The target is a B12-binding domain-containing protein from Planctomycetota, and the site on it is formed by several helices and neighbouring loops. All structures and binding effects described here come from computation rather than measurement.

Target sequence: MKLIRSRRSRHRQLPETDSRRRGTGAARDRLGHSGHEPEGTDMNTDLFIESLFASLVSGNRNASRRLVETAIDHDISADTIAREVFWPTINNITTLYRQDQMTRLAQQYATRALGGLISQNQDRYEAKPARNRSICMFCGPNELDDLSARLIADLLEADGYEVTYGGGNIADDDIMAEVHERRPDVLLMFSSGGADAPGIRQLIDQIRGINAIPEMQIVVGGGIFNRAPGLAEEIGADLWATGPDDLMEQLEAYPEVRANLDERTVGRGKTTKAA

Starting minibinder: DDDDDDDDDFDDDDIEILMERLEAHLDDDHHPVKNEKLAQELLRLAIMIHILLFYIAQAAKAGDKKEVKAYKEQLYEFIPKADEIEKILKRLRS

Computed backbone of the complex, before any changes:
């Protein structure tokens, strides 16, 4: 299980942020999330993720469930499991598969088992008060996109959003009909694959060309936008996010932000000639 | 070949070959890359070229020859950049 540690050491570390991890260290605990941070979380979190990952890729469904049950028995909240365990595990699976360091079978074992764990965790979130904001959500066509999007949908619902999740492989005409009928506050599209980006651009162009719901915010996320800086702006999204924590912050902080379509270079005849 | 600038520079077969070549860079199932910044730029260019090829096909269906020409001019700006990065990354893979 050394692969997870190698990948994690390359990522930026957890935001040493608002005390959630450091706050449990007695010598450095100034910060008072004292009651619900049970142990030295950085070390335990890494070891827990490594153990869970090993059981997932081997197809050991019982071990995977027992690990999550153990975390629950130690009073680790569903929100913490989702944000600190499930999401990093999804990222690890995605990265290793992209780098050809995981077989298709191992990836499918892990994706399907983790999907079950996410579903079993769904009823354990503490629901926040309704925000009276609605989100229609779709994803790219692969199983990892669906897995990521389902976790995000659960977290958004727990945070008080009204979420409708359509999954992947939905025709653009059906997505457009849905958003025109529902008039959601947000259309959220999550995709990891570069091959999906042209289709997302085409859908956004159609929505803006009709312009029947100009108040709807178009938000994107997923690995392709993290790997291709500037792509979210090029496809004309109003907002983009790097992961679930960032998504929550962006949606709350910037509900009025809209795309500057002048920043796009492709598909503007005059601008491209000037360039 | 320069005599064919607007008429036959890219037929349907050339477009299909270009798309297949560029889609290989969109595929996440491949090897670790030695220079992530160049690989990310090639990925972005490949996506932009793919979008541009779609708009060329749409403009051609609509009979809008001025837009087809304008989009082809953009295409000819992007392809050499992608070719250059592709060559660099090939050398680094060995």
């Amino acid at each position: 299980m050394k692969l997870i540690r190698s990948r994690r050491s390359r990522h930026r570390q957890l935001p040493e942020t608002d005390s959630r991890r450091r706050g449990t260290g007695a010598a450095r605990d100034r910060l008072g999330h004292s009651g619900h941070e049970p142990e030295g979380t950085d070390m335990n979190t890494d070891l827990f993720i490594e153990s869970l990952f090993a059981s997932l890729v081997s197809g050991n469904r019982n071990a995977s469930r027992r690990l999550v049950e153990t975390a629950i028995d130690h009073d680790i909240s569903a929100d913490t499991i989702a944000r600190e365990v499930f999401w990093p595990t999804i990222n690890n699976i995605t990265t290793l598969y992209r780098q050809d360091q995981m077989t298709r079978l191992a990836q499918q074992y892990a994706t399907r088992a983790l999907g079950g764990l996410i579903s079993q965790n769904q009823d354990r979130y503490e629901a926040k008060p309704a925000r009276n904001r609605s989100i229609c959500m779709f994803c790219g066509p692969n199983e990892l996109d669906d897995l990521s999007a389902r976790l995000i949908a659960d977290l958004l619902e727990a945070d008080g959003y009204e979420v409708t999740y359509g999954g992947g492989n939905i025709a653009d005409d059906d997505i457009m009909a849905e958003v025109h009928e529902r008039r959601p506050d947000v259309l959220l599209m999550f995709s990891s694959g570069g091959a999906d980006a042209p289709g997302i651009r085409q859908l956004i162009d159609q929505i803006r060309g009709i312009n029947a719901i100009p108040e709807m915010q178009i938000v994107v996320g997923g690995g392709i936008f993290n790997r291709a800086p500037g792509l979210a702006e090029e496809i004309g999204a109003d907002l983009w996010a790097t992961g679930p924590d960032d998504l929550m912050e962006q949606l709350e902080a910037y509900p009025e932000v809209r795309a500057n379509l002048d920043e796009r270079t492709v598909g503007r005849g005059k601008t491209t000639k000037a360039a | 070949d320069d005599d064919d600038d607007d008429d036959d520079d890219f037929d349907d077969d050339d477009i299909e070959i270009l798309m297949e070549r560029l889609e290989a860079h969109l595929d996440d199932d491949h090897h670790p890359v030695k220079n992530e910044k160049l690989a990310q730029e090639l990925l972005r260019l490949a996506i932009m070229i793919h979008i541009l090829l779609f708009y060329i096909a749409q403009a051609a269906k609509a009979g809008d020859k001025k837009e087809v020409k304008a989009y082809k001019e953009q295409l000819y700006e992007f392809i050499p950049k992608a070719d250059e990065i592709e060559k660099i990354l090939k050398r680094l893979r060995s």

The binder's second helix lies across a nonpolar target patch of Ala197, Pro198, Ile224, Leu231 and Val266, bordered by Arg201, Gln202, Asp205 and Arg227. Each candidate is made from, and compared with, the best design so far, called the parent sequence.

The first candidate is D29H+H30L+H50M+I51E. In a binder loop, Asp29 grazes target Tyr97 and Arg98, and His30 shares a backbone hydrogen bond with Arg98. In helix 2, His50 rests on target Pro198, and Ile51 on Pro198, Arg201 and Val266. With these mutations, the binder is predicted to bind less tightly. No reliable pose emerges, but burying glutamate among largely nonpolar neighbours is a plausible cost.

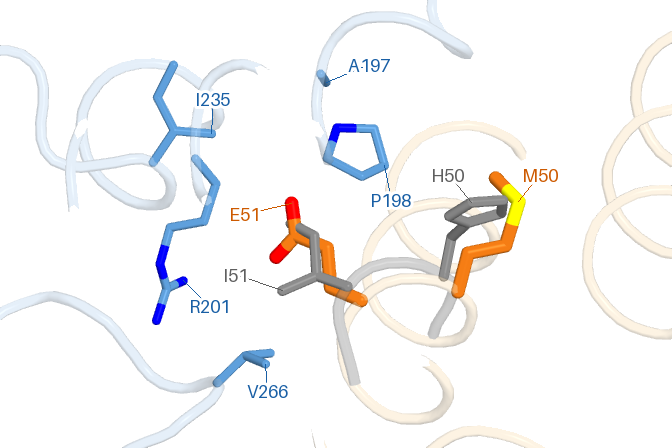
I51E+H50M overlaid on the parent pose near target Pro198, Arg201 and Val266, with old side chains gray, new ones orange and target residues blue. Throughout, dashed lines are the polar contacts of just the one model drawn; the text counts only contacts that most of the models share.

F54Y+Y55W enlarges two aromatics in helix 2. Phe54 touches target Gln202, while Tyr55 lies against Arg201 and hydrogen-bonds to Asp205. The pair is expected to render the binder less potent than the parent sequence. Its placement is uncertain, though tryptophan lacks the hydroxyl that probably serves Asp205.

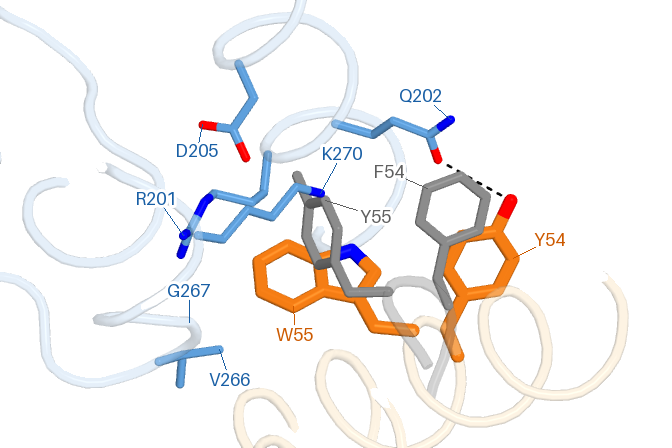
F54Y+Y55W beside target Arg201, Gln202 and Asp205.

In Q58R+F78K+D83L, only Phe78 of helix 3 starts with a steady contact, against target Val266. With these mutations in place, the modelled target is engaged better, and the candidate becomes the parent sequence. Lys78 merely brushes target Thr265 and Val266, Arg58 and Leu83 find no steady partner, and binder Gln74 loses its hydrogen bond to the Thr265 backbone. These contacts do not explain the gain.

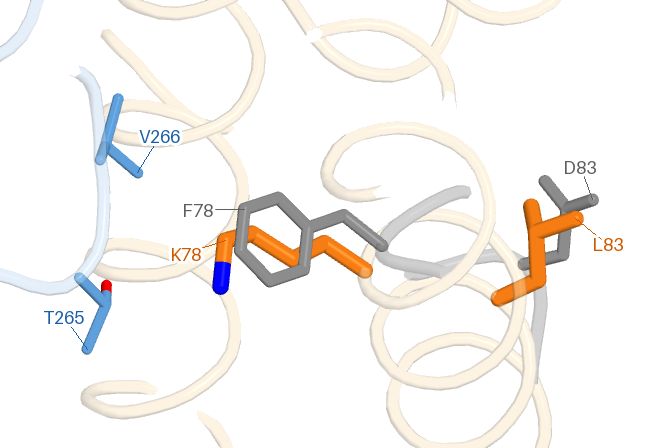
F78K+D83L, shown with target Thr265 and Val266.

L43F+Q74M replaces Leu43 of helix 2, which sits against target Ile224 and Arg227, and Gln74 of helix 3, which skims the target loop from Thr265 to Gly267. The binder is computed to bind far less tightly. No dependable pose results; the rigid ring at position 43 may crowd the interface.

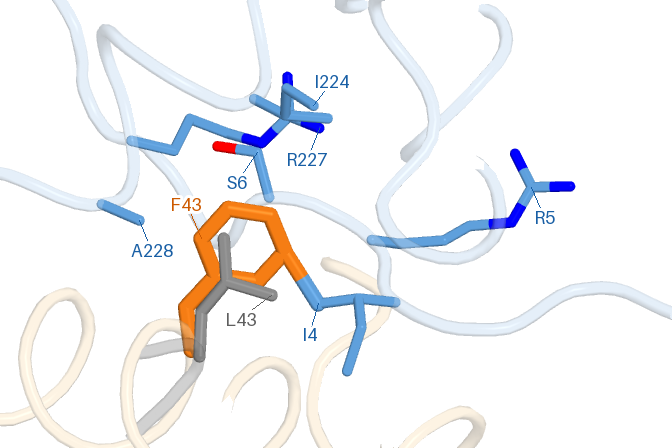
L43F near target Ile224, Arg227 and Ala228.

Next comes D29N+I47K+L52W+K78A. In helix 2, Ile47 nestles among target Ala197, Pro198, Ile224 and Leu231, and Leu52 meets Val266. Binder Asp29 touches target Arg98, while Lys78 makes only glancing contact. The mutations are predicted to render the binder less potent. The new contacts are unresolved, but lysine at position 47 would probably pay heavily to shed water in that nonpolar patch.

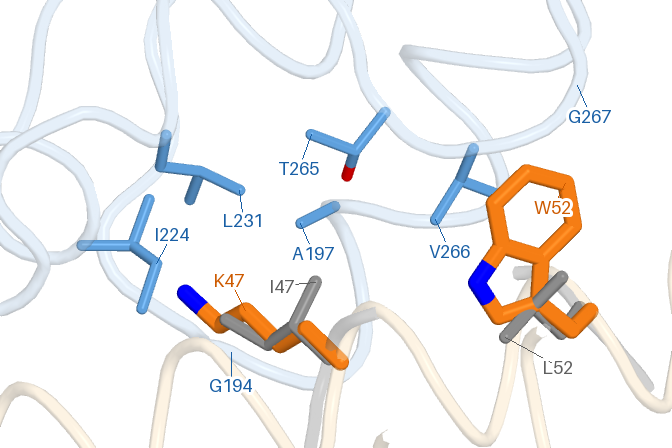
I47K+L52W overlaid on the parent pose near target Ile224, Leu231 and Val266.

R44L+I51K alters helix 2, where Arg44 hydrogen-bonds to the backbone of target Pro229 and Ile51 contacts Pro198, Arg201 and Val266. With the pair in place, predicted engagement is far worse. The binder cannot be placed with confidence. A buried lysine near target Arg201 is a likely liability, although this candidate cannot separate the two mutations.

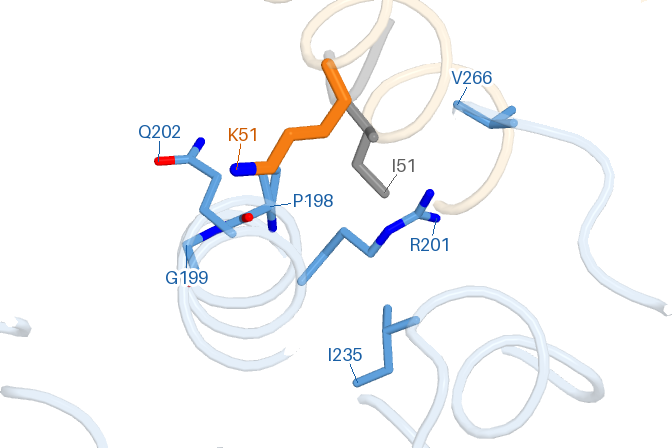
I51K overlaid on the parent pose near target Pro198, Arg201 and Val266.

L22M+R44L again replaces Arg44, the partner of target Pro229, along with Leu22 of helix 1, which has no steady contact. The binder is predicted to bind far more tightly, and both mutations are kept. Met22 stays off the interface, while Leu44 settles against target Ala228, Gly230 and Leu231. The pose shifts: binder Leu26 leaves target Gly194 and Ala195 for Arg227, which also gains a salt bridge from binder Glu23. Leu44 probably extends the nonpolar interface, suggesting that I51K caused the previous loss.

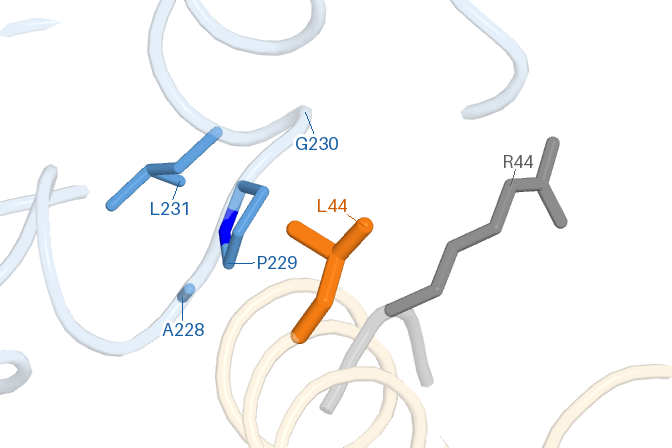
R44L beside target Ala228, Gly230 and Leu231, with the old binder overlaid on the new pose.

L43A+L44A+L52T shortens three leucines. Leu43 covers target Arg227 and Ala228, Leu44 covers Ala228, Gly230 and Leu231, and Leu52 covers Val266. The changes are expected to render the binder far less potent. No trustworthy pose remains, presumably because the smaller side chains leave gaps in the packing.

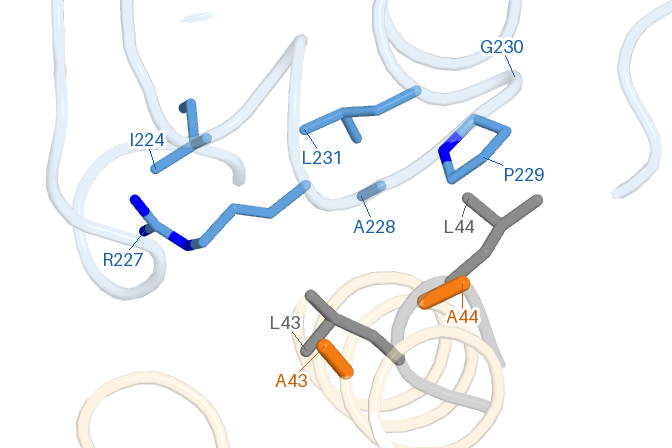
L43A+L44A near target Arg227, Ala228 and Leu231.

D27N+M48Y+Q74L spans all three helices. Asp27 hydrogen-bonds to target Gln99, Met48 contacts Glu234 and Val266, and Gln74 touches Val266 and bonds to the Gly267 backbone. With these in place, the modelled target is engaged far worse. Asn27 and Leu74 keep only faint contacts, Tyr48 retains just Glu234, and a shift in pose breaks the salt bridge to target Arg227. The lost hydrogen bonds and Val266 packing may all contribute.

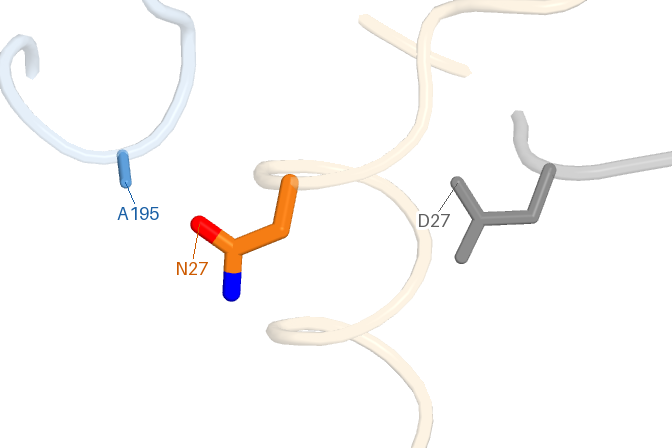
D27N near target Ala195, with the old binder overlaid on the new pose.

D27E+L44I+R58Q changes Leu44, on its patch around target Leu231, together with Asp27 and Arg58, which in this parent hydrogen-bond to target Gln99 and Gln202 respectively. The binder is computed to bind far less tightly. In the shifted pose, both bonds and the Arg227 salt bridge vanish, although binder Asp29 pairs with target Arg98. Ile44 reaches only Ala228, so branching close to the backbone may fit poorly here.

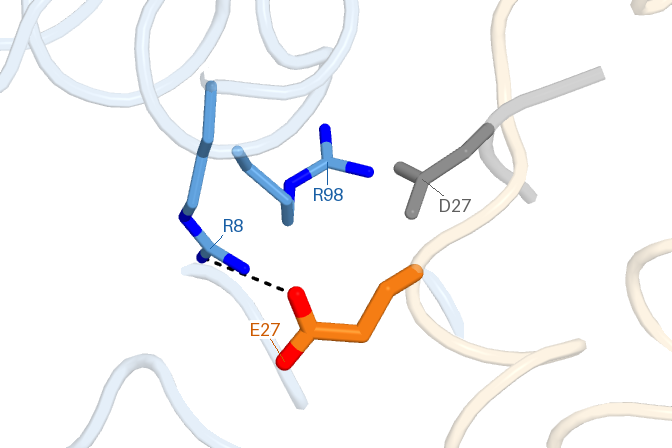
D27E near target Arg98, with the old binder overlaid on the new pose.

In D28Y+L44W+K66T+K78L, Asp28 and Lys66 lack steady contacts, Leu44 occupies the same patch, and Lys78 now hydrogen-bonds to target Thr265. The set is predicted to render the binder less potent. Trp44 meets target Ala228, Leu231 and Glu234, Tyr28 and Leu78 barely reach the target, and Thr66 stays clear. The bulky indole may drive the accompanying shift, in which the Arg227 salt bridge again disappears; losing the Thr265 bond may also matter.

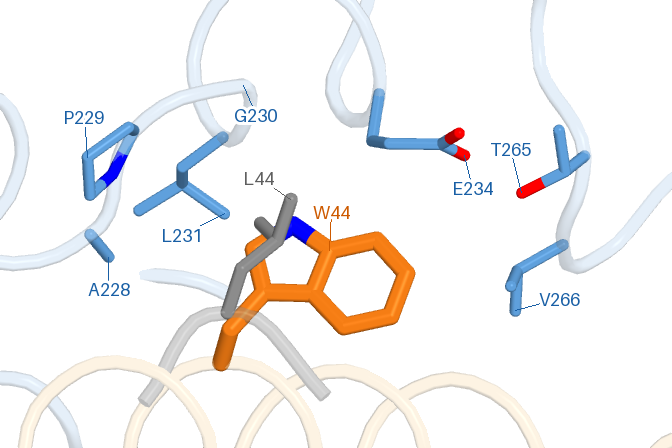
L44W beside target Ala228, Leu231 and Glu234.

D27N+D29P+A39R+L43Q replaces Asp27, bonded to target Gln99, Leu43, resting on Arg227 and Ala228, and two residues without steady partners. With these in place, predicted engagement is better, and all four are carried forward. Asn27 hydrogen-bonds to target Arg98, Pro29 touches Gln101, Arg39 bonds to the Arg227 backbone, and Gln43 preserves leucine's contacts. As the pose shifts, binder Glu67 pairs with target Arg268, and Gln74 reaches Lys270 and Thr272. These gains seemingly outweigh the loss of the Arg227 salt bridge. D27N also appeared in a losing candidate, so it earns no individual credit.

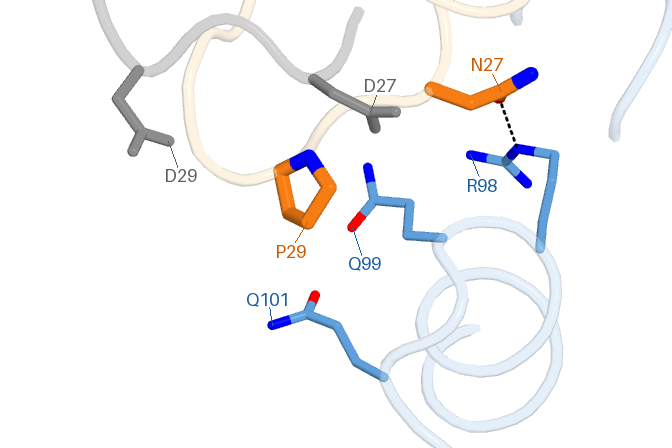
D27N+D29P near target Arg98, Gln99 and Gln101, with the old binder overlaid on the new pose.

R39E+F54H+Y71R alters Arg39, bonded to the target Arg227 backbone, Phe54, against Pro198 and Gln202, and Tyr71 of helix 3, against Gly267. The binder is expected to bind far less tightly. His54 and Arg71 add hydrogen bonds to Gln202 and Gly267 respectively, but Glu39 loses contact and binder Gln74 leaves target Lys270 and Thr272 for Thr265 and Val266. Glutamate cannot donate to a backbone carbonyl, which may explain part of the decline.

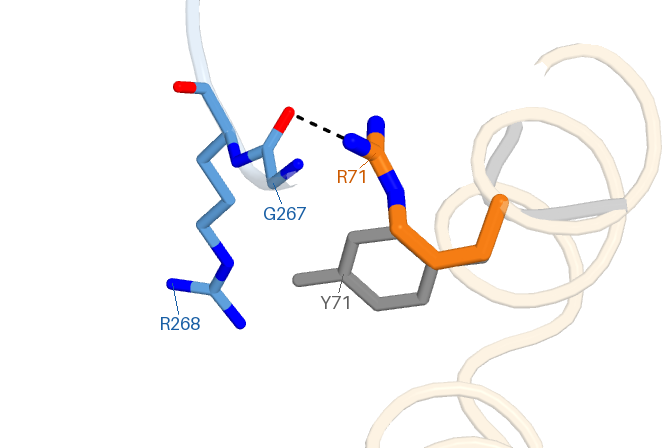
Y71R near target Gly267 and Arg268, with the old binder overlaid on the new pose.

In Q40L+Y55N+E67Y, Gln40 starts against target Pro229, Tyr55 hydrogen-bonds to Arg201 and Asp205 while touching Val266, and Glu67 pairs with Arg268. The mutations are predicted to render the binder far less potent. No convincing pose is found. Asparagine is probably too short to replace Tyr55, and neutral Tyr67 cannot form the salt bridge.

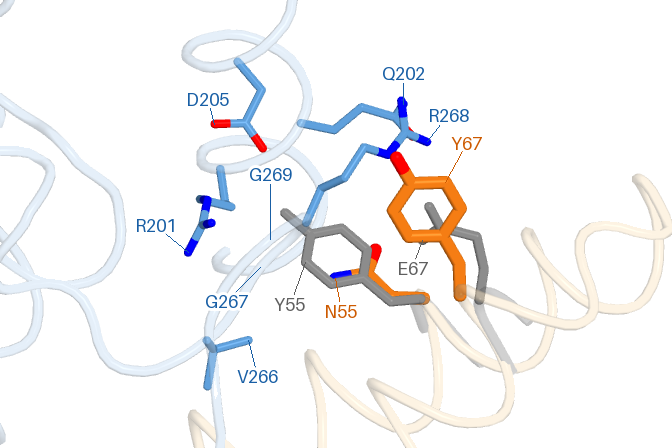
Y55N+E67Y overlaid on the parent pose near target Arg201, Asp205 and Arg268.

The best design is therefore L22M+D27N+D29P+A39R+L43Q+R44L+Q58R+F78K+D83L. Its interface is modelled with confidence, and it is predicted to bind far better than the starting minibinder.

Final sequence: DDDDDDDDDFDDDDIEILMERMEAHLNDPHHPVKNEKLRQELQLLAIMIHILLFYIARAAKAGDKKEVKAYKEQLYEKIPKALEIEKILKRLRS

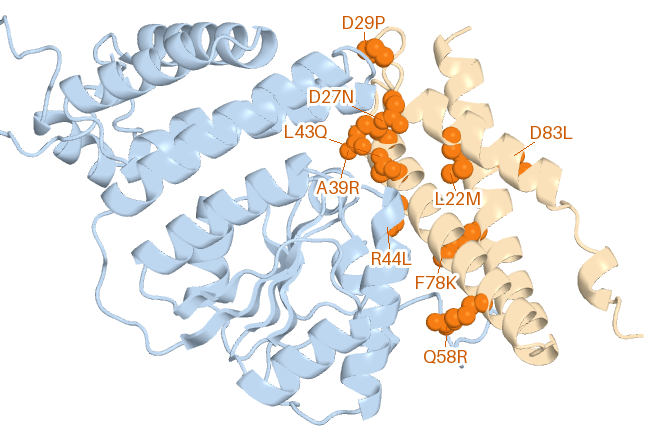
The final complex, with the target pale blue, the binder pale orange and side chains that differ from the start as orange spheres.

Against this target, the predictions favor a nonpolar face on binder helix 2: Leu44 and Ile47 against target Leu231, Ile51 against Pro198, and Met48 and Leu52 against Val266. Beside it they favor aromatic Phe54 and Tyr55, the latter bonded to target Arg201 and Asp205. The preferred rim is polar, with hydrogen-bond donors at binder positions 27, 39, 58, 74 and 78, and an acid at 67 facing target Arg268. Because the mutations came in groups, individual preferences remain inferences. The predictions argue against charges at 47 or 51, shortening the interface leucines together, phenylalanine at 43, isoleucine or tryptophan at 44, an acid at 39, and replacing Tyr55.